Side-chain replacements in a minibinder against a DUF5753 protein

The target is a DUF5753 domain-containing protein from Actinophytocola.

Target sequence: METGERGLYVDDVAAVLGFLRVPAEIRQDLLDLVRTGDERNWHEIGGDAPISRLLSDLMRFESEAITIHNFEPLLLPGLVQTAEYARAIMRSAAPTWGEHEIEIMVAVRMNRQRVLDQANPPRLSLIIEEMVIRRTMDDPEMMAGQLHHLLAASARRHISVRVLPFDTEAAIAAQGSLIMLDCPDQPTLCYEESRTTAAFLEEEEFIGRARLVWQTLSAAARSEEDSRRLIAELAAKLRSAT

Starting binder sequence: SDDENEYSPEEVLEVMKAMYKWGKDNGKSDEQSQELAEDAKVYIKKDQPAFPTPEAMIEANEFINSQDMSAAHIILQ

Every structure described here, and every gain, loss or lack of change, is computed rather than measured.

The first candidate makes the replacements D39N/K46F in the starting binder, which serves as the reference until it is bettered. It ranks far lower, and the model cannot place it reliably. In the reference, binder D39 forms a salt bridge with target R239, while binder K46 has no lasting contact. Asparagine lacks the charge for that bridge, but the two replacements cannot be judged separately.

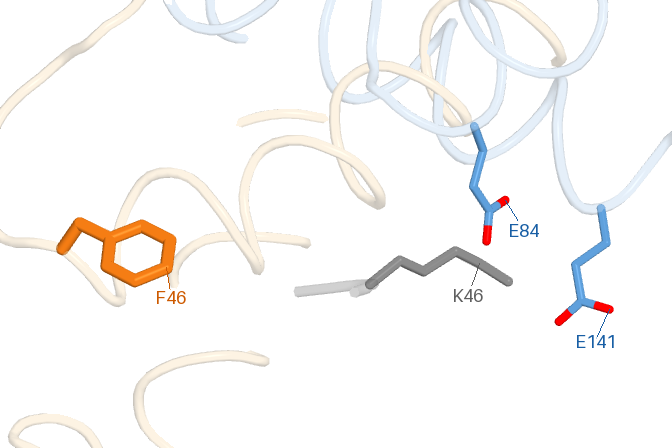
K46F is overlaid on the reference pose near target E84 and E141, with the old side chain gray, the new one orange and target residues blue. These views use one predicted model apiece and draw its polar contacts as dashes; a bond that most other predictions lack is treated as absent in the text.

With D39N/M69Q, the modelled interface deteriorates. Binder N39 still touches target R239 but forms no salt bridge. Binder M69 lay against target I51, L54, T196 and T197, whereas Q69 hydrogen-bonds to the backbone of target A49. Binder L36 also loses its contacts, so the decline has several possible sources.

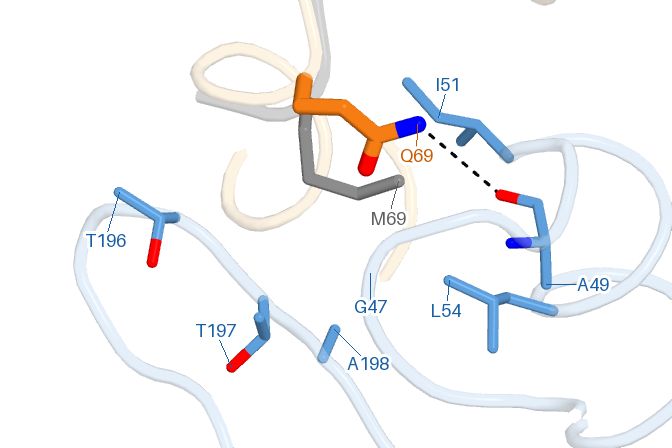
M69Q is shown among target residues including A49, I51, L54 and T196.

The candidate A60V/N65L is less likely to bind, by the model. Valine firms up the binder's faint contact with target I104 and V108. Leucine at 65 meets target Y9 but cannot make the asparagine's hydrogen bonds to the side chain and backbone of target S52. The lost polar contacts may outweigh the added packing.

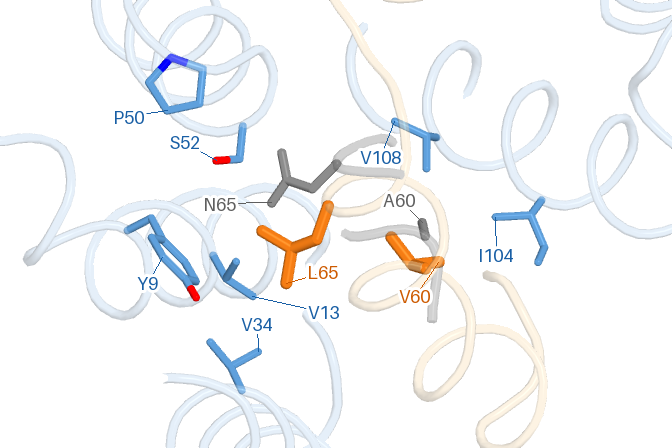
A60V and N65L are shown with target Y9, S52, I104 and V108.

A40Y/D68F ranks far below the reference, with no dependable placement. Binder A40 only grazed target H148, as binder D68 did target I51. Both replacements introduce large rings that may be hard to accommodate, though there are no new contacts to confirm this.

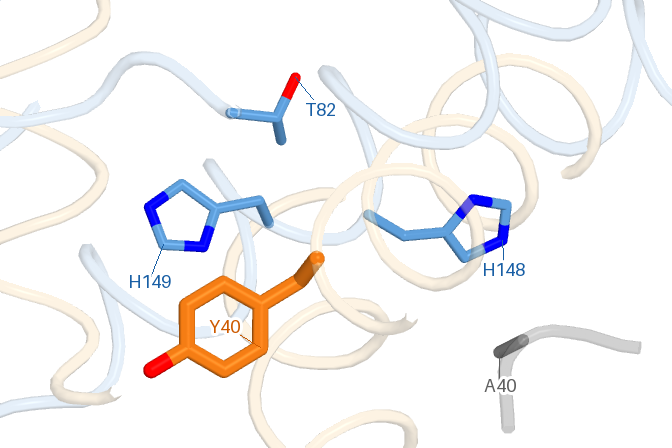
A40Y is overlaid on the reference pose near target T82, H148 and H149.

For E59T/Q77H, the ranking falls. The shorter threonine keeps target I104 but loses the glutamate's hydrogen bond to target H100. At the binder's C-terminus, histidine retains bonds to target E72 and G78 and meets I179 and Y191, but gives up the glutamine's contacts with target L75, L76 and R112. Either site could be responsible.

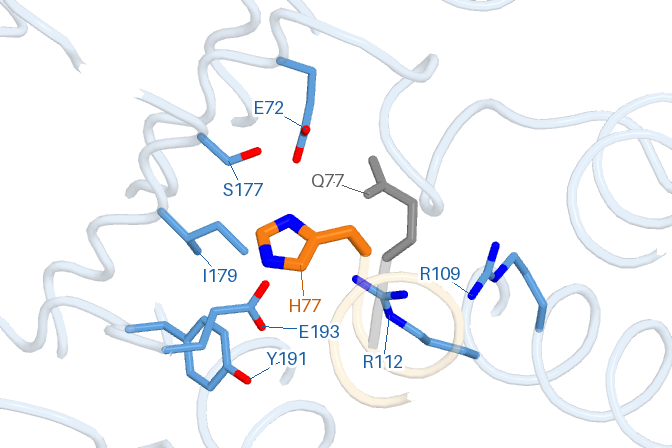
Q77H is shown with target residues including E72, R112, I179 and Y191.

I44W/P54D leaves the ranking essentially unchanged, and the reference stays. Binder I44 rested on target H148 and binder P54 on target L20, and neither new residue holds a contact. These two interactions apparently contribute little.

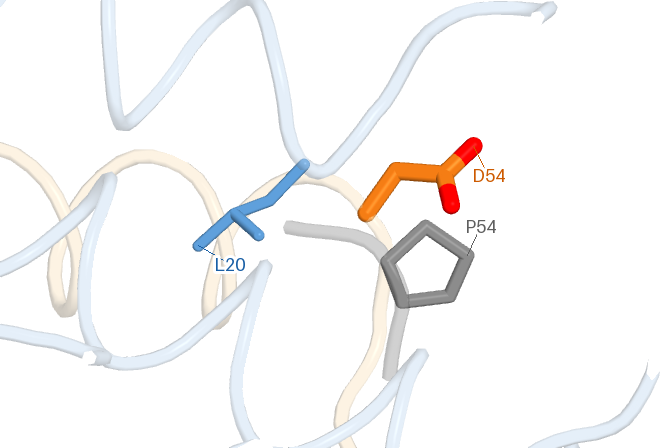
P54D is shown beside target L20.

The modelled interface deteriorates with M19R/A56S. Binder M19 sat against target H148, A232, A235 and A236, a largely nonpolar patch that probably suits a charged arginine poorly, and R19 finds no stable partner. Binder S56 loses the alanine's slight touch on target I104. The binder also shifts, drawing its Y7 away from target H149.

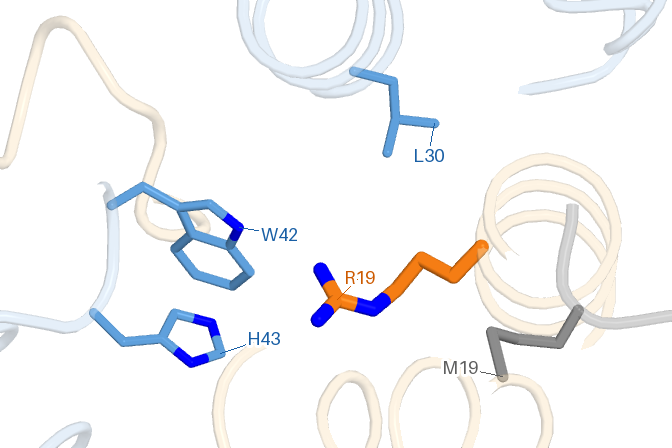
M19R is shown near target L30, W42 and H43, with the old binder overlaid on the new pose.

Y43L/K46F ranks higher and becomes the reference. The pose changes, bringing the binder's second helix onto a different surface. Where binder Y43 lay on target A144, G145 and H148, L43 lies on target S52, L55 and S56. Binder F46 meets target M59 and S63, whereas the lysine had no regular partner. Binder E35 now forms a salt bridge with target R53, and binder L36 reaches target P50.

Leucine and phenylalanine plausibly suit this surface because they can cover the nonpolar side chains of target L55 and M59. Since K46F also appeared in the much poorer D39N/K46F, its value seems to depend on the accompanying replacement.

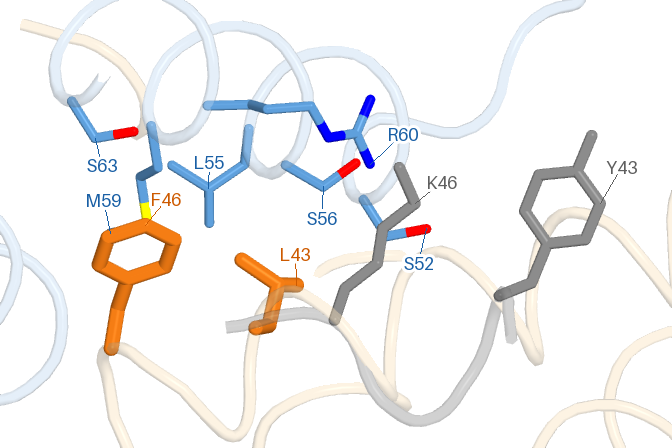
Y43L and K46F are shown with target S52, L55, S56, M59 and S63, with the old binder overlaid on the new pose.

Built on this new reference, V42E/H73R is much less likely to bind, by the model. Binder V42 rested on target S56, a contact the glutamate does not keep. Binder R73 turns the histidine's hydrogen bond with target E193 into a salt bridge, yet the pose shifts and the second helix loses target P50 and R53. An attractive charge pair evidently does not guarantee a better complex.

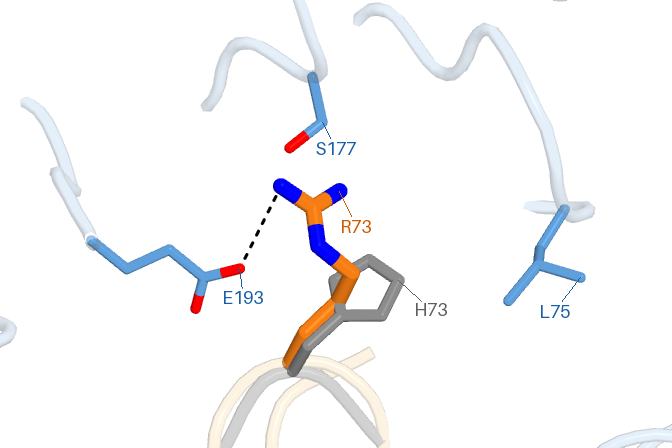
H73R is shown with target L75, S177 and E193.

V42E/Q77Y also ranks far lower. Binder E42 again lacks a partner, the pose moves, and binder E35 parts from target R53. The tyrosine lies against target E72, S177, I179 and Y191 but lacks the glutamine's hydrogen bonds to target E72, L76 and R112. The recurrence of V42E suggests that a charge is unwelcome at 42, although it is never tested alone.

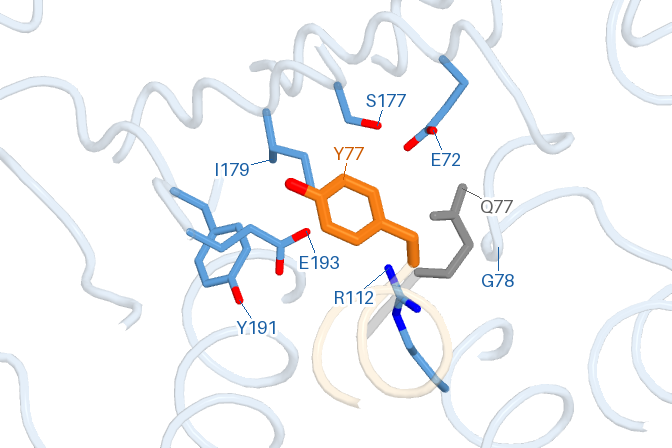
Q77Y is shown with target residues including E72, S177, I179 and Y191.

Under E35D/Q77N, the modelled interface deteriorates sharply. Each replacement keeps its functional group but shortens the side chain by one carbon. Binder D35 no longer engages target R53. Binder N77 preserves much of the glutamine's network, but hydrogen-bonds to target Q81 and R109 in place of E72. The pose shifts, and binder L36 and D39 lose target P50 and S52, so reach may matter as well as chemistry.

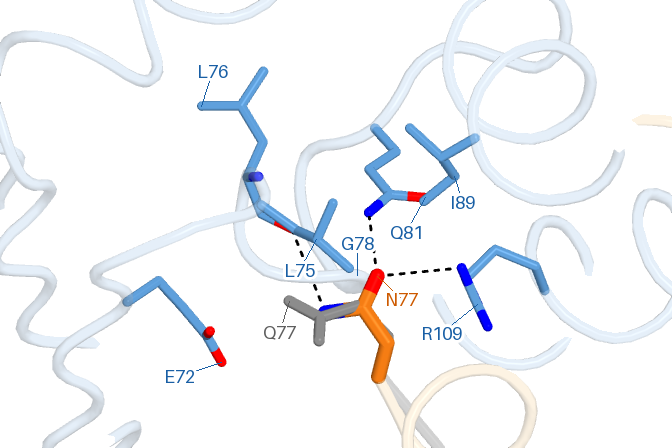
Q77N is shown with target residues including E72, L76, Q81 and R109.

P49S/N65Q comes out lower than the reference. Serine gives up the proline's contact with target R114. Binder Q65 still hydrogen-bonds to target S52, but loses the asparagine's bonds to the backbone of target I51 and S52. Together with the N65L candidate, this suggests that the site favors a short amide, though both results involve a second replacement.

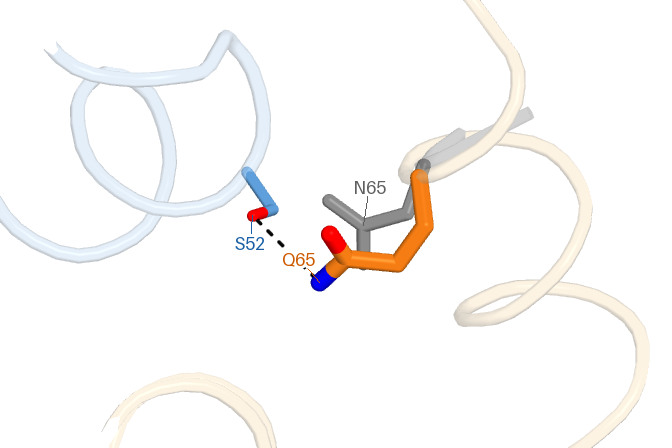
N65Q is shown beside target S52, with the old binder overlaid on the new pose.

The model rates K28R/Q77I far less likely to bind and gives it no trustworthy pose. Binder K28 had no persistent contact, and arginine keeps its charge. Suspicion therefore falls on the isoleucine, whose side chain cannot reproduce the hydrogen bonds of binder Q77 to target E72 and L76.

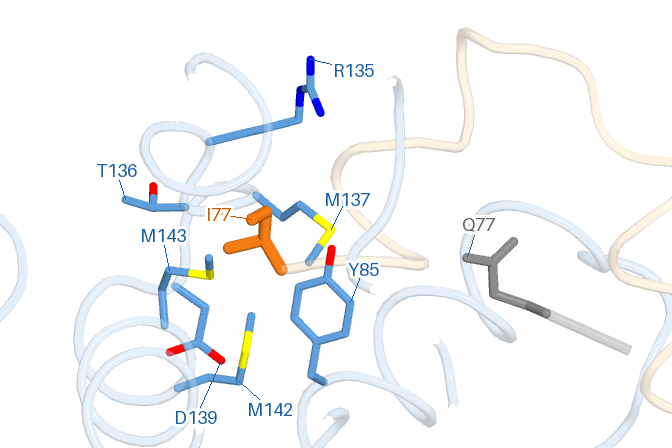
Q77I is overlaid on the reference pose, with target residues including Y85, R135 and M137.

With L43A/F63L, the ranking drops steeply and the placement becomes uncertain. Binder L43 covered target S52, L55 and S56, and binder F63 lay against target W97, E101 and M105. Both new side chains are nonpolar but smaller, so they may leave one or both surfaces underfilled.

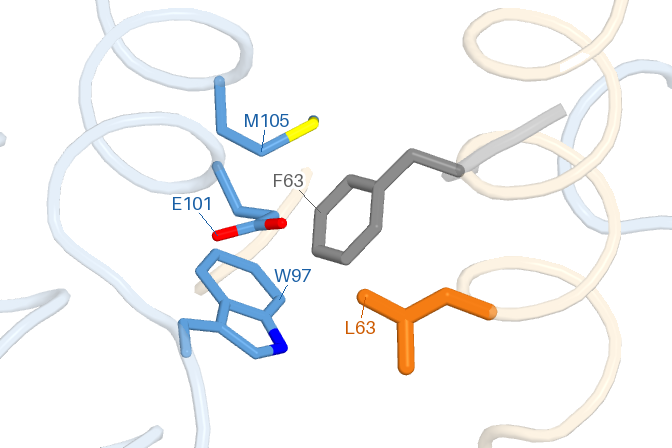
F63L is overlaid on the reference pose beside target W97, E101 and M105.

E35K/E59Q ranks much lower, again without a reliable pose. Lysine puts a positive charge where binder E35 paired with the positive target R53. Glutamine removes the charge of binder E59, which hydrogen-bonded to target H100. Repulsion from R53 is plausible, but the two effects cannot be separated.

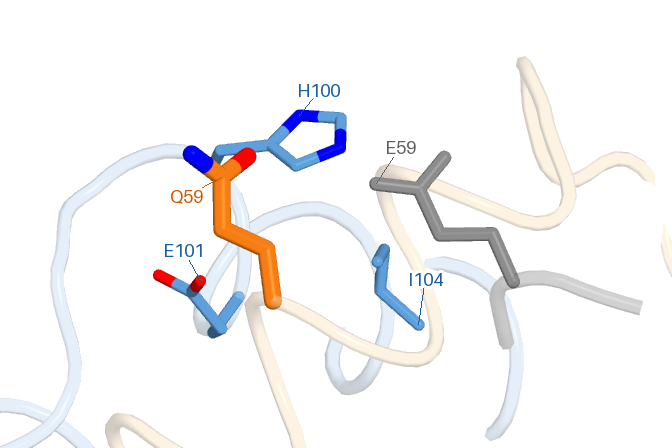
E59Q is overlaid on the reference pose beside target H100, E101 and I104.

With D47L/M69Q, the modelled interface improves greatly, and this candidate becomes the reference. Binder D47 touched only target V108, whereas L47 lies against target M59, V108 and N111. Leucine removes a charge from a largely nonpolar site and extends the hydrophobic face formed by binder L43 and F46. Binder Q69 merely brushes the region around target I51, L54 and T196 where methionine sat firmly.

The contacts point to D47L as the likelier cause, though no candidate isolates it. The gain comes despite the loss of the salt bridge from binder E35 to target R53 and the hydrogen bond from binder H73 to target E193, so neither appears essential.

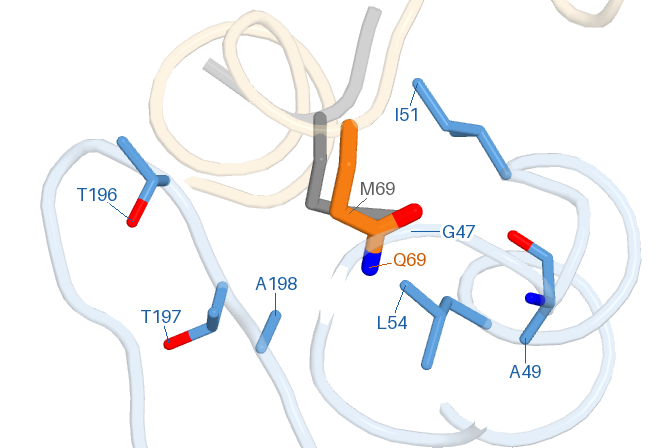
M69Q is shown with target residues including G47, A49, I51, L54 and T196.

F51M/I64W is far less likely to bind, by the model, which settles on no credible pose. Binder F51 covered target I104, A107 and V108, and binder I64 fitted against target I51 and M105. The flexible methionine may cover its patch less well than a ring, and tryptophan may be too bulky for the isoleucine's place.

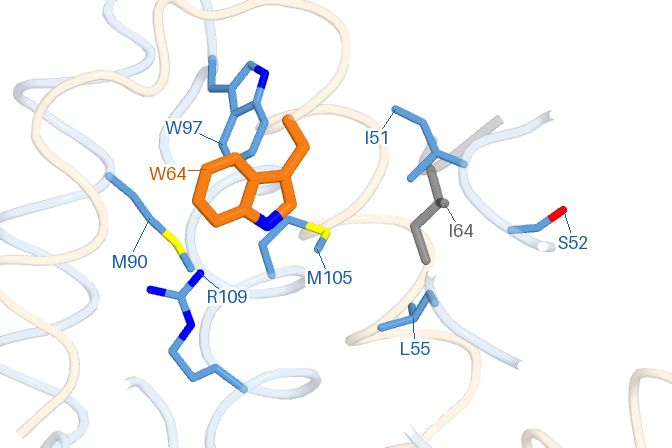
I64W is overlaid on the reference pose among target residues including I51, L55, W97 and M105.

The best design overall thus carries Y43L/K46F/D47L/M69Q. It ranks far above the starting binder, and its interface is predicted with confidence.

Final binder sequence: SDDENEYSPEEVLEVMKAMYKWGKDNGKSDEQSQELAEDAKVLIKFLQPAFPTPEAMIEANEFINSQDQSAAHIILQ

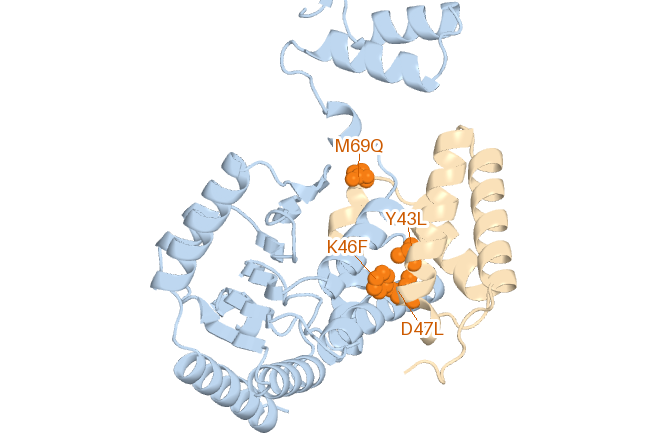
The final complex is shown with the target pale blue, the binder pale orange and the side chains that differ from the start as orange spheres.

For this target, the predictions favor a hydrophobic face on the binder's second helix, with leucine at 43, phenylalanine at 46 and leucine at 47 covering target L55, M59 and V108, and valine at 42 beside target S56. Binder F51, F63 and I64 continue the nonpolar contact over target I51, W97, I104 and M105. Near the C-terminus, binder I74 and I75 also meet target W97, while binder L76 rests on target L54, L55, L58 and Y191.

The favored polar groups are aspartate at binder position 39 for target S52 and R53, glutamate at 59 for target H100, asparagine at 65 for target S52, and glutamine at 77 for the backbone around target L76. The predictions argue against a charge at binder position 42 or 47, shortening or reversing the charge of E35, shrinking L43 or F63, enlarging I64, and replacing N65 or Q77. Because every candidate pairs two replacements, these preferences for single positions remain inferences.